# Side-chain requirements of a nanobody interface with a LytTR family protein

A tyrosine on the target's last helix lay at the centre of the binding site, where the starting nanobody met it with CDR1, CDR3 and the framework. The target was a LytTR family DNA-binding domain-containing protein from Spirosomataceae.

Target sequence: MESYSSYSVKQATRATAASYSPTLQGTDIAIYIMGQIQWLSPDEITCLEGEGNYTYVYTCRGKRFLVSRTLKSLTEHLNDTFLRVHKSYIVNTGYIVDRIDDDRVIRLVCGKEVVVARRKIKEIAELLNLYQGRISA

Starting nanobody: QVQLVETGGGLVQPGGSLRLSCAASGFKISGYTIGWARQVPGKGLEWVSRIAGRDYALYQDSVKGRFTISRDNAKSTVYLQMNSLKPEDTAVYYCAKLGFREGELIGLWGQGTQVTVSS

The predicted pose of the binder on its target:
Amino acid sequence: MESYSSYSVKQATRATAASYSPTLQGTDIAIYIMGQIQWLSPDEITCLEGEGNYTYVYTCRGKRFLVSRTLKSLTEHLNDTFLRVHKSYIVNTGYIVDRIDDDRVIRLVCGKEVVVARRKIKEIAELLNLYQGRISA
Amino acid sequence: QVQLVETGGGLVQPGGSLRLSCAASGFKISGYTIGWARQVPGKGLEWVSRIAGRDYALYQDSVKGRFTISRDNAKSTVYLQMNSLKPEDTAVYYCAKLGFREGELIGLWGQGTQVTVSS
Repeated sequence: MESYSSYSVKQATRATAASYSPTLQGTDIAIYIMGQIQWLSPDEITCLEGEGNYTYVYTCRGKRFLVSRTLKSLTEHLNDTFLRVHKSYIVNTGYIVDRIDDDRVIRLVCGKEVVVARRKIKEIAELLNLYQGRISA
Repeated sequence: QVQLVETGGGLVQPGGSLRLSCAASGFKISGYTIGWARQVPGKGLEWVSRIAGRDYALYQDSVKGRFTISRDNAKSTVYLQMNSLKPEDTAVYYCAKLGFREGELIGLWGQGTQVTVSS
């Protein structure tokens, strides 16, 4: 079992009330399918995968939607549980079920596996060790 | 003011049960990740459980089947039901709202509640 000093972890992650803004709750994303609008809540999203001017949005129920918006544009809808791990990937850290291949790959509850950018592997692993340890469903 | 307050700790015999509560004020908990960590005497902090997304719950292996995390968004409260308690569960339990800002982990922590499992 991996453990961390309570002093270290709490000091590294502490936010003051003045510096913390919980009003960023995320907002629903409009999904257009054959001319009809559907609303997708960020709390259903496991990850976002950018592809040029489009983004694939993956859900905890195993669905995938193609949205004609850039990954950057969609970030305004997200809350602080989302973490950019690659130029093309933002993951909802709440839905991480496993970290594999020496932290090079993140597996999400929907089955999607996301590659961490080579230059970010150490940084992301350290953040996730503090954030979640090795807990699972 | 934004804060988390833990309650429900205490002294209990092995095999007993406790329910911890983490009440949030100043923000809504829906959609955020709220976790429970514990500090075992003489050791560092370890994550126990978290609840995220559409109430997706995760647990440390040593507590699976014994502990259940849940939340009531209307009451802005997260619960940790702890059953079949063992002496090794003795710790200060903290709840935390976790997030990321500009690639850094940011946590809002409660003050903690003591759980002691002893005969």

Residues were numbered sequentially along each chain, without an antibody scheme, making that tyrosine Y131. All structures and binding effects were computed, and experiments might show otherwise. Each step was compared with the parent sequence, meaning the best design up to that point.

## 1. R50G

Binder R50, in CDR2, hydrogen-bonded to the backbone of target I96 and lay against Q132 and I135. Should the binder carry R50G, the prediction ran, its affinity would fall sharply. Glycine kept no lasting contact, the binder shifted, and its G31 and W47 lost hydrogen bonds to target N79 and L130. The long arginine side chain probably helped hold the whole binder in register, and it was retained.

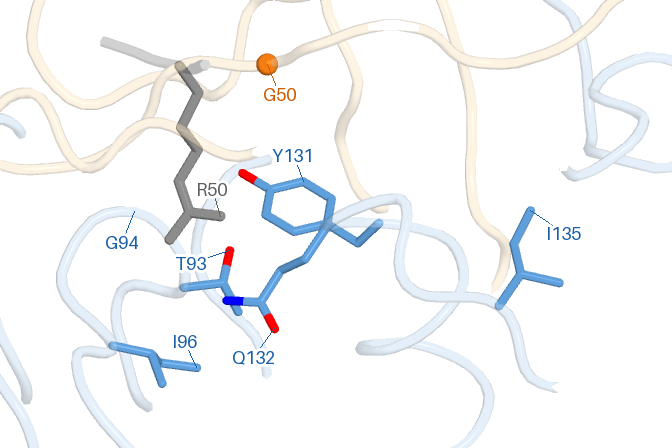
R50G near target I96, Q132 and I135, with the old side chain in gray, the new residue in orange and target residues in blue. Dashes in these pictures mark polar contacts in a single prediction; the discussion ignores those that don't recur across predictions.

## 2. L58Q

Binder L58, also in CDR2, rested against target I135 and S136. L58Q entered as a predicted improvement on the parent sequence and was carried forward. Glutamine kept both contacts, while binder S30 gained a hydrogen bond to target D43 and binder R101 lost one to target S19. An amide may have suited this partly polar stretch, although the local contacts did not explain the gain.

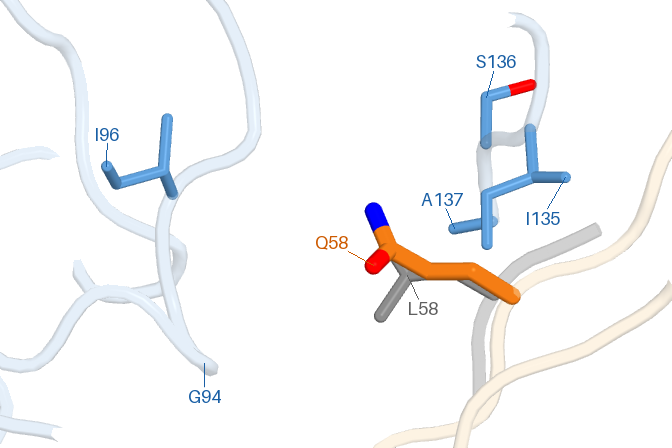
L58Q beside target I96, I135 and S136.

## 3. G103A + G107I

In the binder's CDR3, G103 grazed target E123 and L127, and G107 had no regular partner. The pair left the modelled stability of the complex essentially unchanged and was set aside. A103 remained peripheral, while I107 formed a backbone hydrogen bond with target A15. Loss of the bond between binder W109 and target T13 may have offset that addition.

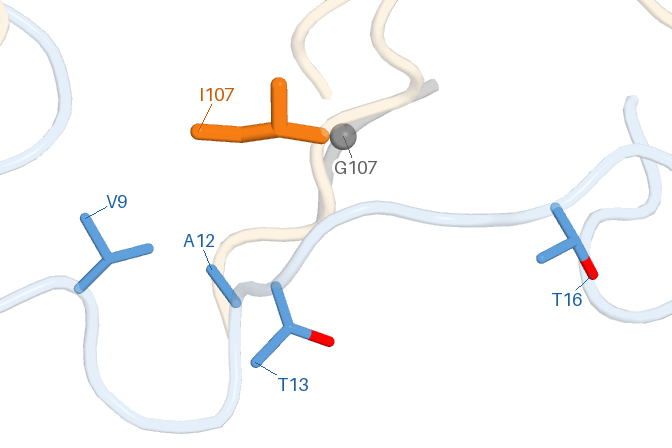
G107I near target V9, A12, T13 and T16.

## 4. Y32H + T33M

In CDR1, binder Y32 hydrogen-bonded to target Q25 and touched N79, while binder T33 hydrogen-bonded to target Y131. Predicted affinity for the double mutant was flat, so the parent sequence stood. H32 stayed against target N79 and bonded to D80, and M33 touched target Y131 without a hydrogen bond. New bonds from binder Q58 and R101 to the target backbone perhaps helped balance the losses.

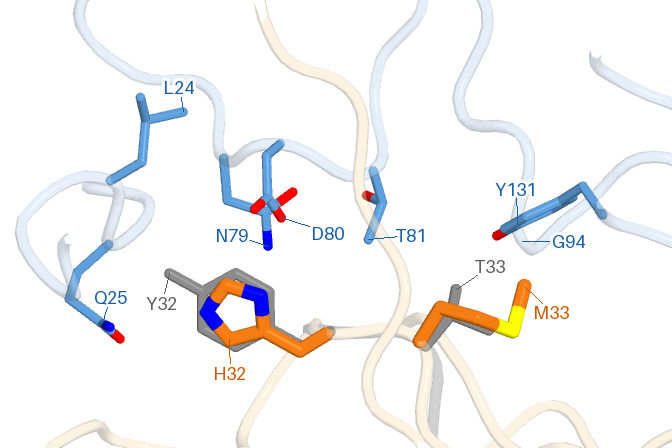
Y32H + T33M among target Q25, N79, D80 and Y131.

## 5. G103L

Binder G103, at the fringe of target E123 and L127, was next mutated alone. With leucine there, affinity was expected to hold steady, and the mutation was not kept. L103 settled against target E123, I124 and L127, while binder W109 lost contact with target V9. Covering more of this helix apparently brought little net benefit.

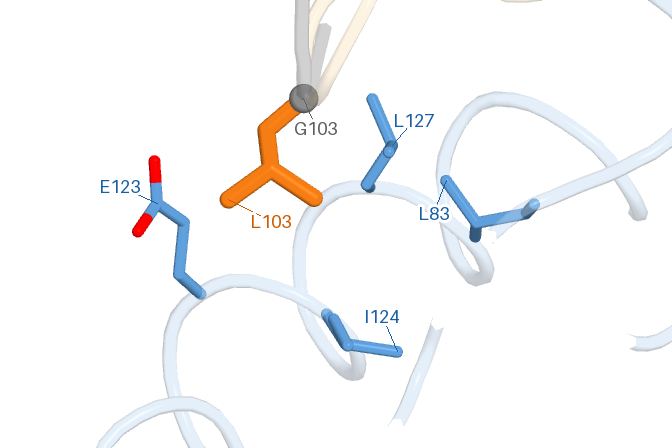
G103L beside target E123, I124 and L127.

## 6. G99N

Binder G99, in CDR3, only skimmed target D80. G99N registered as a computed regression from the parent sequence and was discarded. The asparagine hydrogen-bonded to target D80, whose salt bridge passed from binder K97 to binder R101. K97 also lost its contact with target Y20. The added side chain seems to have disrupted an arrangement worth more than the bonds it created.

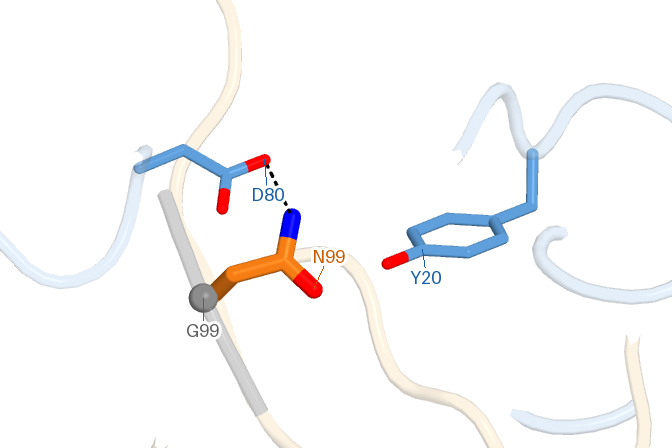
G99N with target Y20 and D80.

## 7. K28M + T33I

Binder K28 brushed target Q25, and binder T33 was hydrogen-bonded to target Y131. Together, the mutations were predicted to destabilize the complex, and neither was adopted. The M28 backbone bonded to target Q25, while I33 spread across target T81, T93, G94 and Y131 but lacked the threonine's hydrogen bond. That bond had also vanished in step 4 without a net penalty, so the contacts left the cause unresolved.

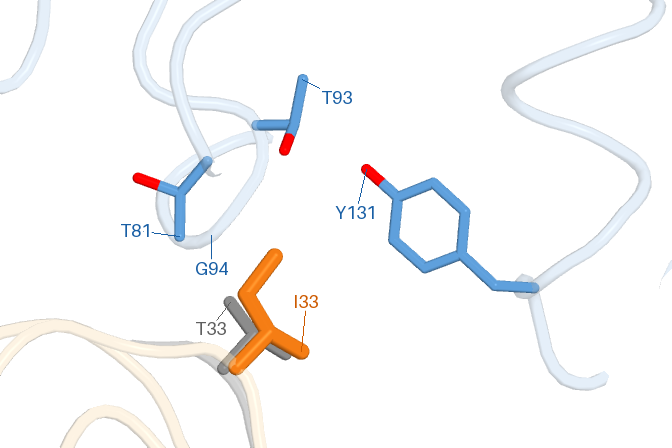
T33I among target T81, T93, G94 and Y131.

## 8. Y32A + E104K

Binder Y32 engaged target Q25 and N79, whereas binder E104, in CDR3, scarcely reached target L127. Predicted affinity went up with this pair, and both mutations joined L58Q in the parent sequence. A32 and K104 had only marginal contacts, with target T81 and L127 respectively. Elsewhere, binder K28 came to rest on target Q25, and binder Q58 bonded to the backbone of target I96. Removing the ring may have let CDR1 settle, or the charge reversal may have suited the helix bearing target E123, but neither mutation was tested alone.

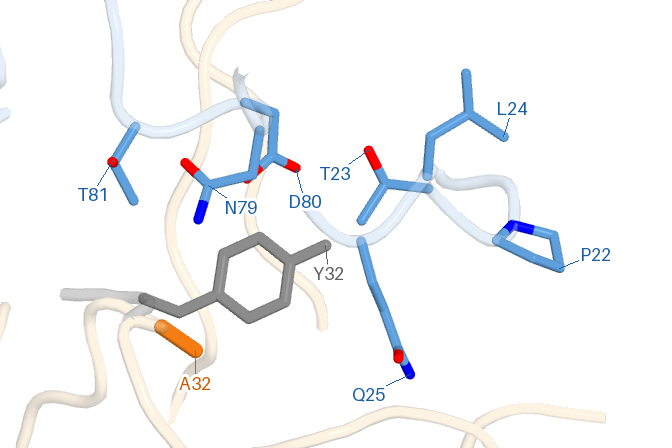
Y32A near target Q25, N79 and T81.

## 9. R54Y + L108W

Binder R54, in CDR2, formed a salt bridge with target E44 and used its backbone to bond with D43 and Y95. Binder L108 had no persistent contact. Were the binder to carry both mutations, its affinity was predicted to drop steeply, so they were rejected. Y54 merely grazed target Y95, W108 did likewise at target L24 and D80, and the binder moved on the target. Losing the arginine's polar network was a plausible cause, although the bulky tryptophan could have contributed.

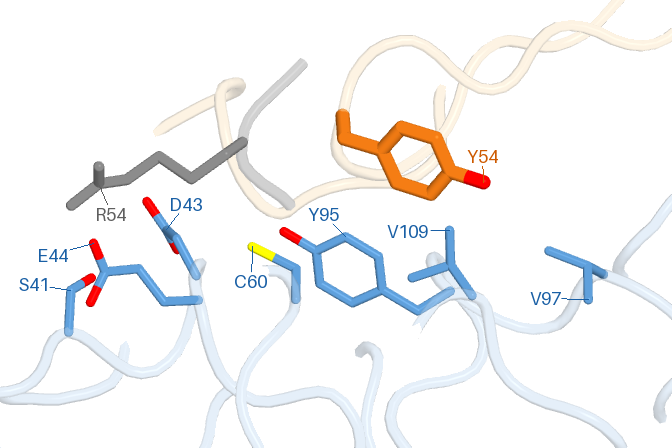
R54Y near target D43, E44 and Y95.

## 10. K28T + G107L

Binder K28 now leaned on target Q25, while binder G107 remained unengaged. The pair brought no appreciable predicted change from the parent sequence and was not retained. T28 and L107 lightly touched target Q25 and A15, respectively. Binder G31 gained a hydrogen bond to target N79 as binder Q58 lost its bond to target I96. Neither mutated position appeared to bear much load.

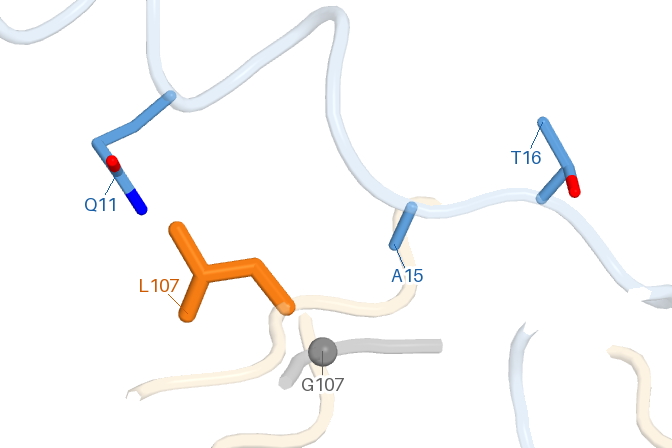
G107L near target Q11, A15 and T16.

## 11. R54Y + F100G

Binder R54 faced acidic target D43 and E44, while binder F100, in CDR3, nestled among target L83, T93, L127 and Y131. The computed outcome was a strongly destabilized complex, and the parent sequence stood. Y54 lay along target D43, E44, C60 and R61, with a hydrogen bond to E44 replacing the salt bridge. G100 kept only the backbone bond to target D80, and binder T33 parted from target Y131. Both the missing charge and the vacated hydrophobic pocket could have mattered, in unknown proportions.

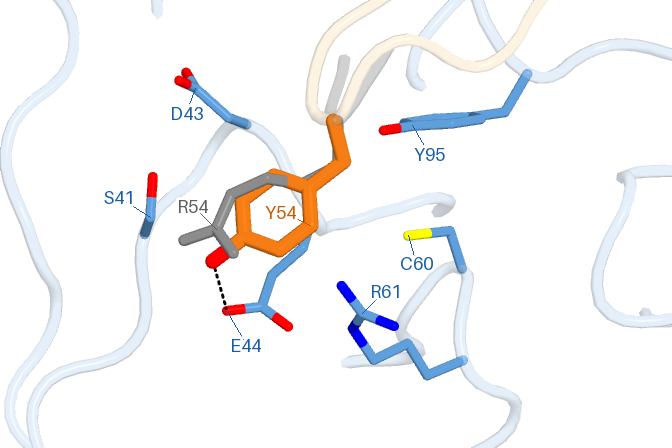
R54Y beside target D43, E44, C60 and R61.

## 12. R101I + G107E

Binder R101 made glancing contact with target S21 and L24, and binder G107 had no stable partner. Predicted affinity stayed level, and the mutations were left behind. I101 rested on target L24, while E107 hovered near target A12, T13, A15 and L130. Tolerance of both charge changes suggested that these positions lay at the rim of the interface.

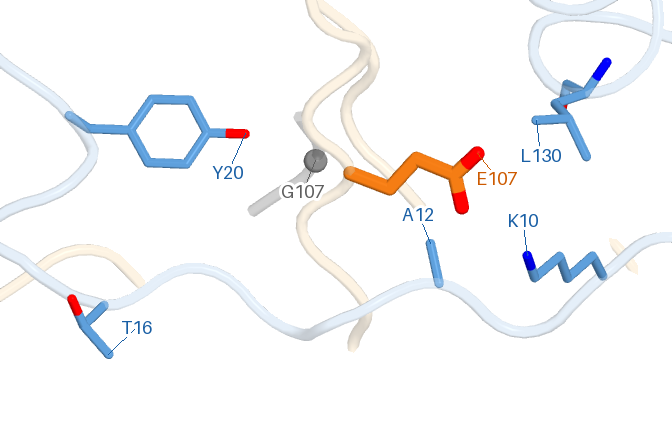
G107E near target K10, A12 and L130.

## 13. G103L

Binder G103, still just within reach of target E123 and L127, was changed to leucine in the newer parent sequence. Affinity was again expected to hold steady, and glycine stayed. L103 contacted target K120, E123, I124 and L127, while binder Q58 lost its bond to target I96. As in step 5, filling this space seemed to add little.

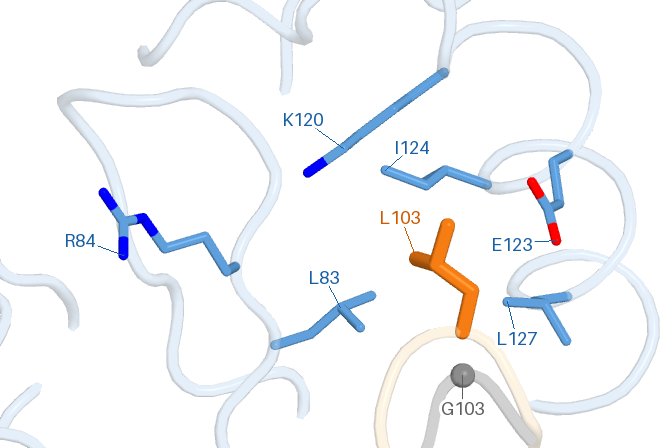
G103L beside target K120, E123, I124 and L127.

## 14. Y56L + R101S

Binder Y56, in CDR2, spanned target Y95, V97, V109 and A137, whereas binder R101 only skirted target S21 and L24. The pair marked a predicted regression from the parent sequence and was dropped. L56 reached only target Y95, and S101 had no consistent contact. Since R101 had been replaced without net cost in step 12, loss of the aromatic ring was the likelier cause.

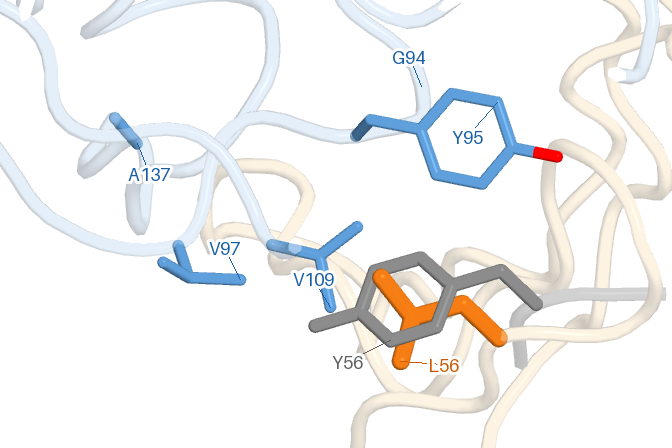
Y56L with target Y95, V97, V109 and A137.

## 15. K28T + Y56V

Binder K28 lay against target Q25, and binder Y56 covered the hydrophobic patch around target V97. These mutations destabilized the modelled complex and were not kept. T28 loosened from target Q25, V56 retained only target Y95, and binder R50 and Q58 both withdrew from target I135. K28T had been tolerated in step 10, which again implicated the smaller residue at position 56 without isolating it.

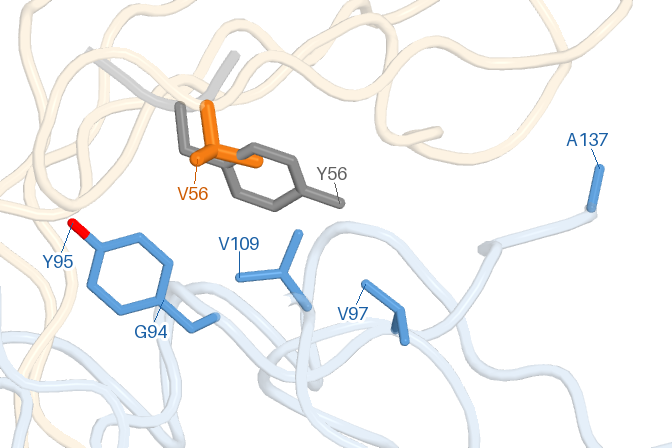
Y56V with target Y95, V97, V109 and A137.

## 16. A32L

Binder A32 made only faint contact with target T81. With leucine in its place, predicted affinity was about the same, so alanine remained. L32 reached target N79, and the backbone of binder K28 bonded to target Q25. Position 32 therefore did not seem to require a very small side chain.

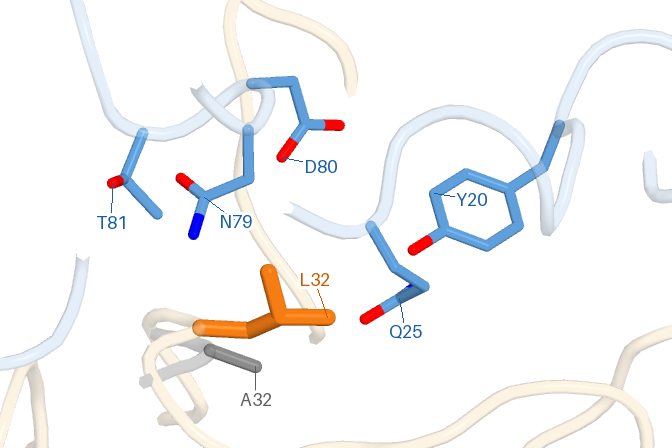
A32L near target Q25, N79 and T81.

## 17. R54W

Binder R54, bonded to target D43, E44 and Y95, was here replaced alone. A binder carrying R54W was predicted to lose affinity, and arginine was kept. Tryptophan lay against target E44, C60 and R61 but formed neither the salt bridge nor the backbone bonds, and binder S30 lost its bond to target D43. Consistent with both R54Y variants, aromatic bulk appeared a poor substitute for arginine at this acidic patch.

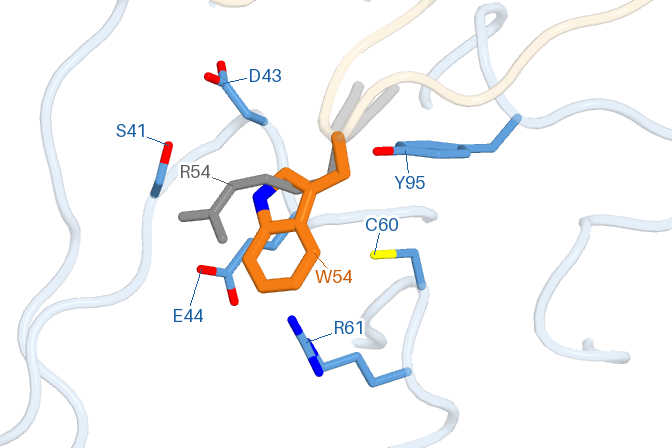
R54W beside target D43, E44, C60 and R61.

## The resulting design

The best design carried Y32A + L58Q + E104K. It was predicted to bind better than the starting nanobody, and its interface was modelled with confidence.

Final nanobody: QVQLVETGGGLVQPGGSLRLSCAASGFKISGATIGWARQVPGKGLEWVSRIAGRDYAQYQDSVKGRFTISRDNAKSTVYLQMNSLKPEDTAVYYCAKLGFREGKLIGLWGQGTQVTVSS

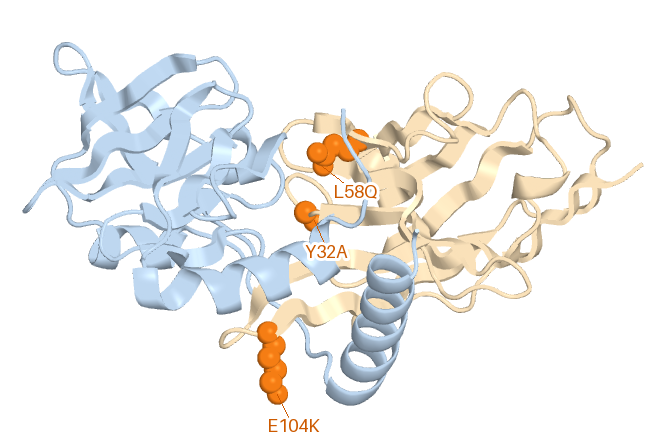
The final complex, with the target in pale blue, the binder in pale orange and the side chains that differ from the start as orange spheres.

## What the target asked of a binder

The predictions favored a binder anchored through CDR2, with the long polar R50 against target Y131, Q132 and I135, the cationic R54 at target D43 and E44, and glutamine over leucine at position 58. On the less direct evidence of paired mutations, they also favored aromatic rings at binder positions 56 and 100, covering the hydrophobic surfaces around target V97 and Y131. A32 and K104 were supported only as a pair.

The changes to avoid were removing the side chain of binder R50, making position 54 aromatic and, probably, shrinking Y56 or F100. K28M + T33I was also disfavored, as was asparagine at position 99, where glycine preserved the salt bridge from binder K97 to target D80. Binder positions 101, 103 and 107 accepted different side chains in several variants without predicted gain, so preserving the anchors mattered more than adding contacts at the rim.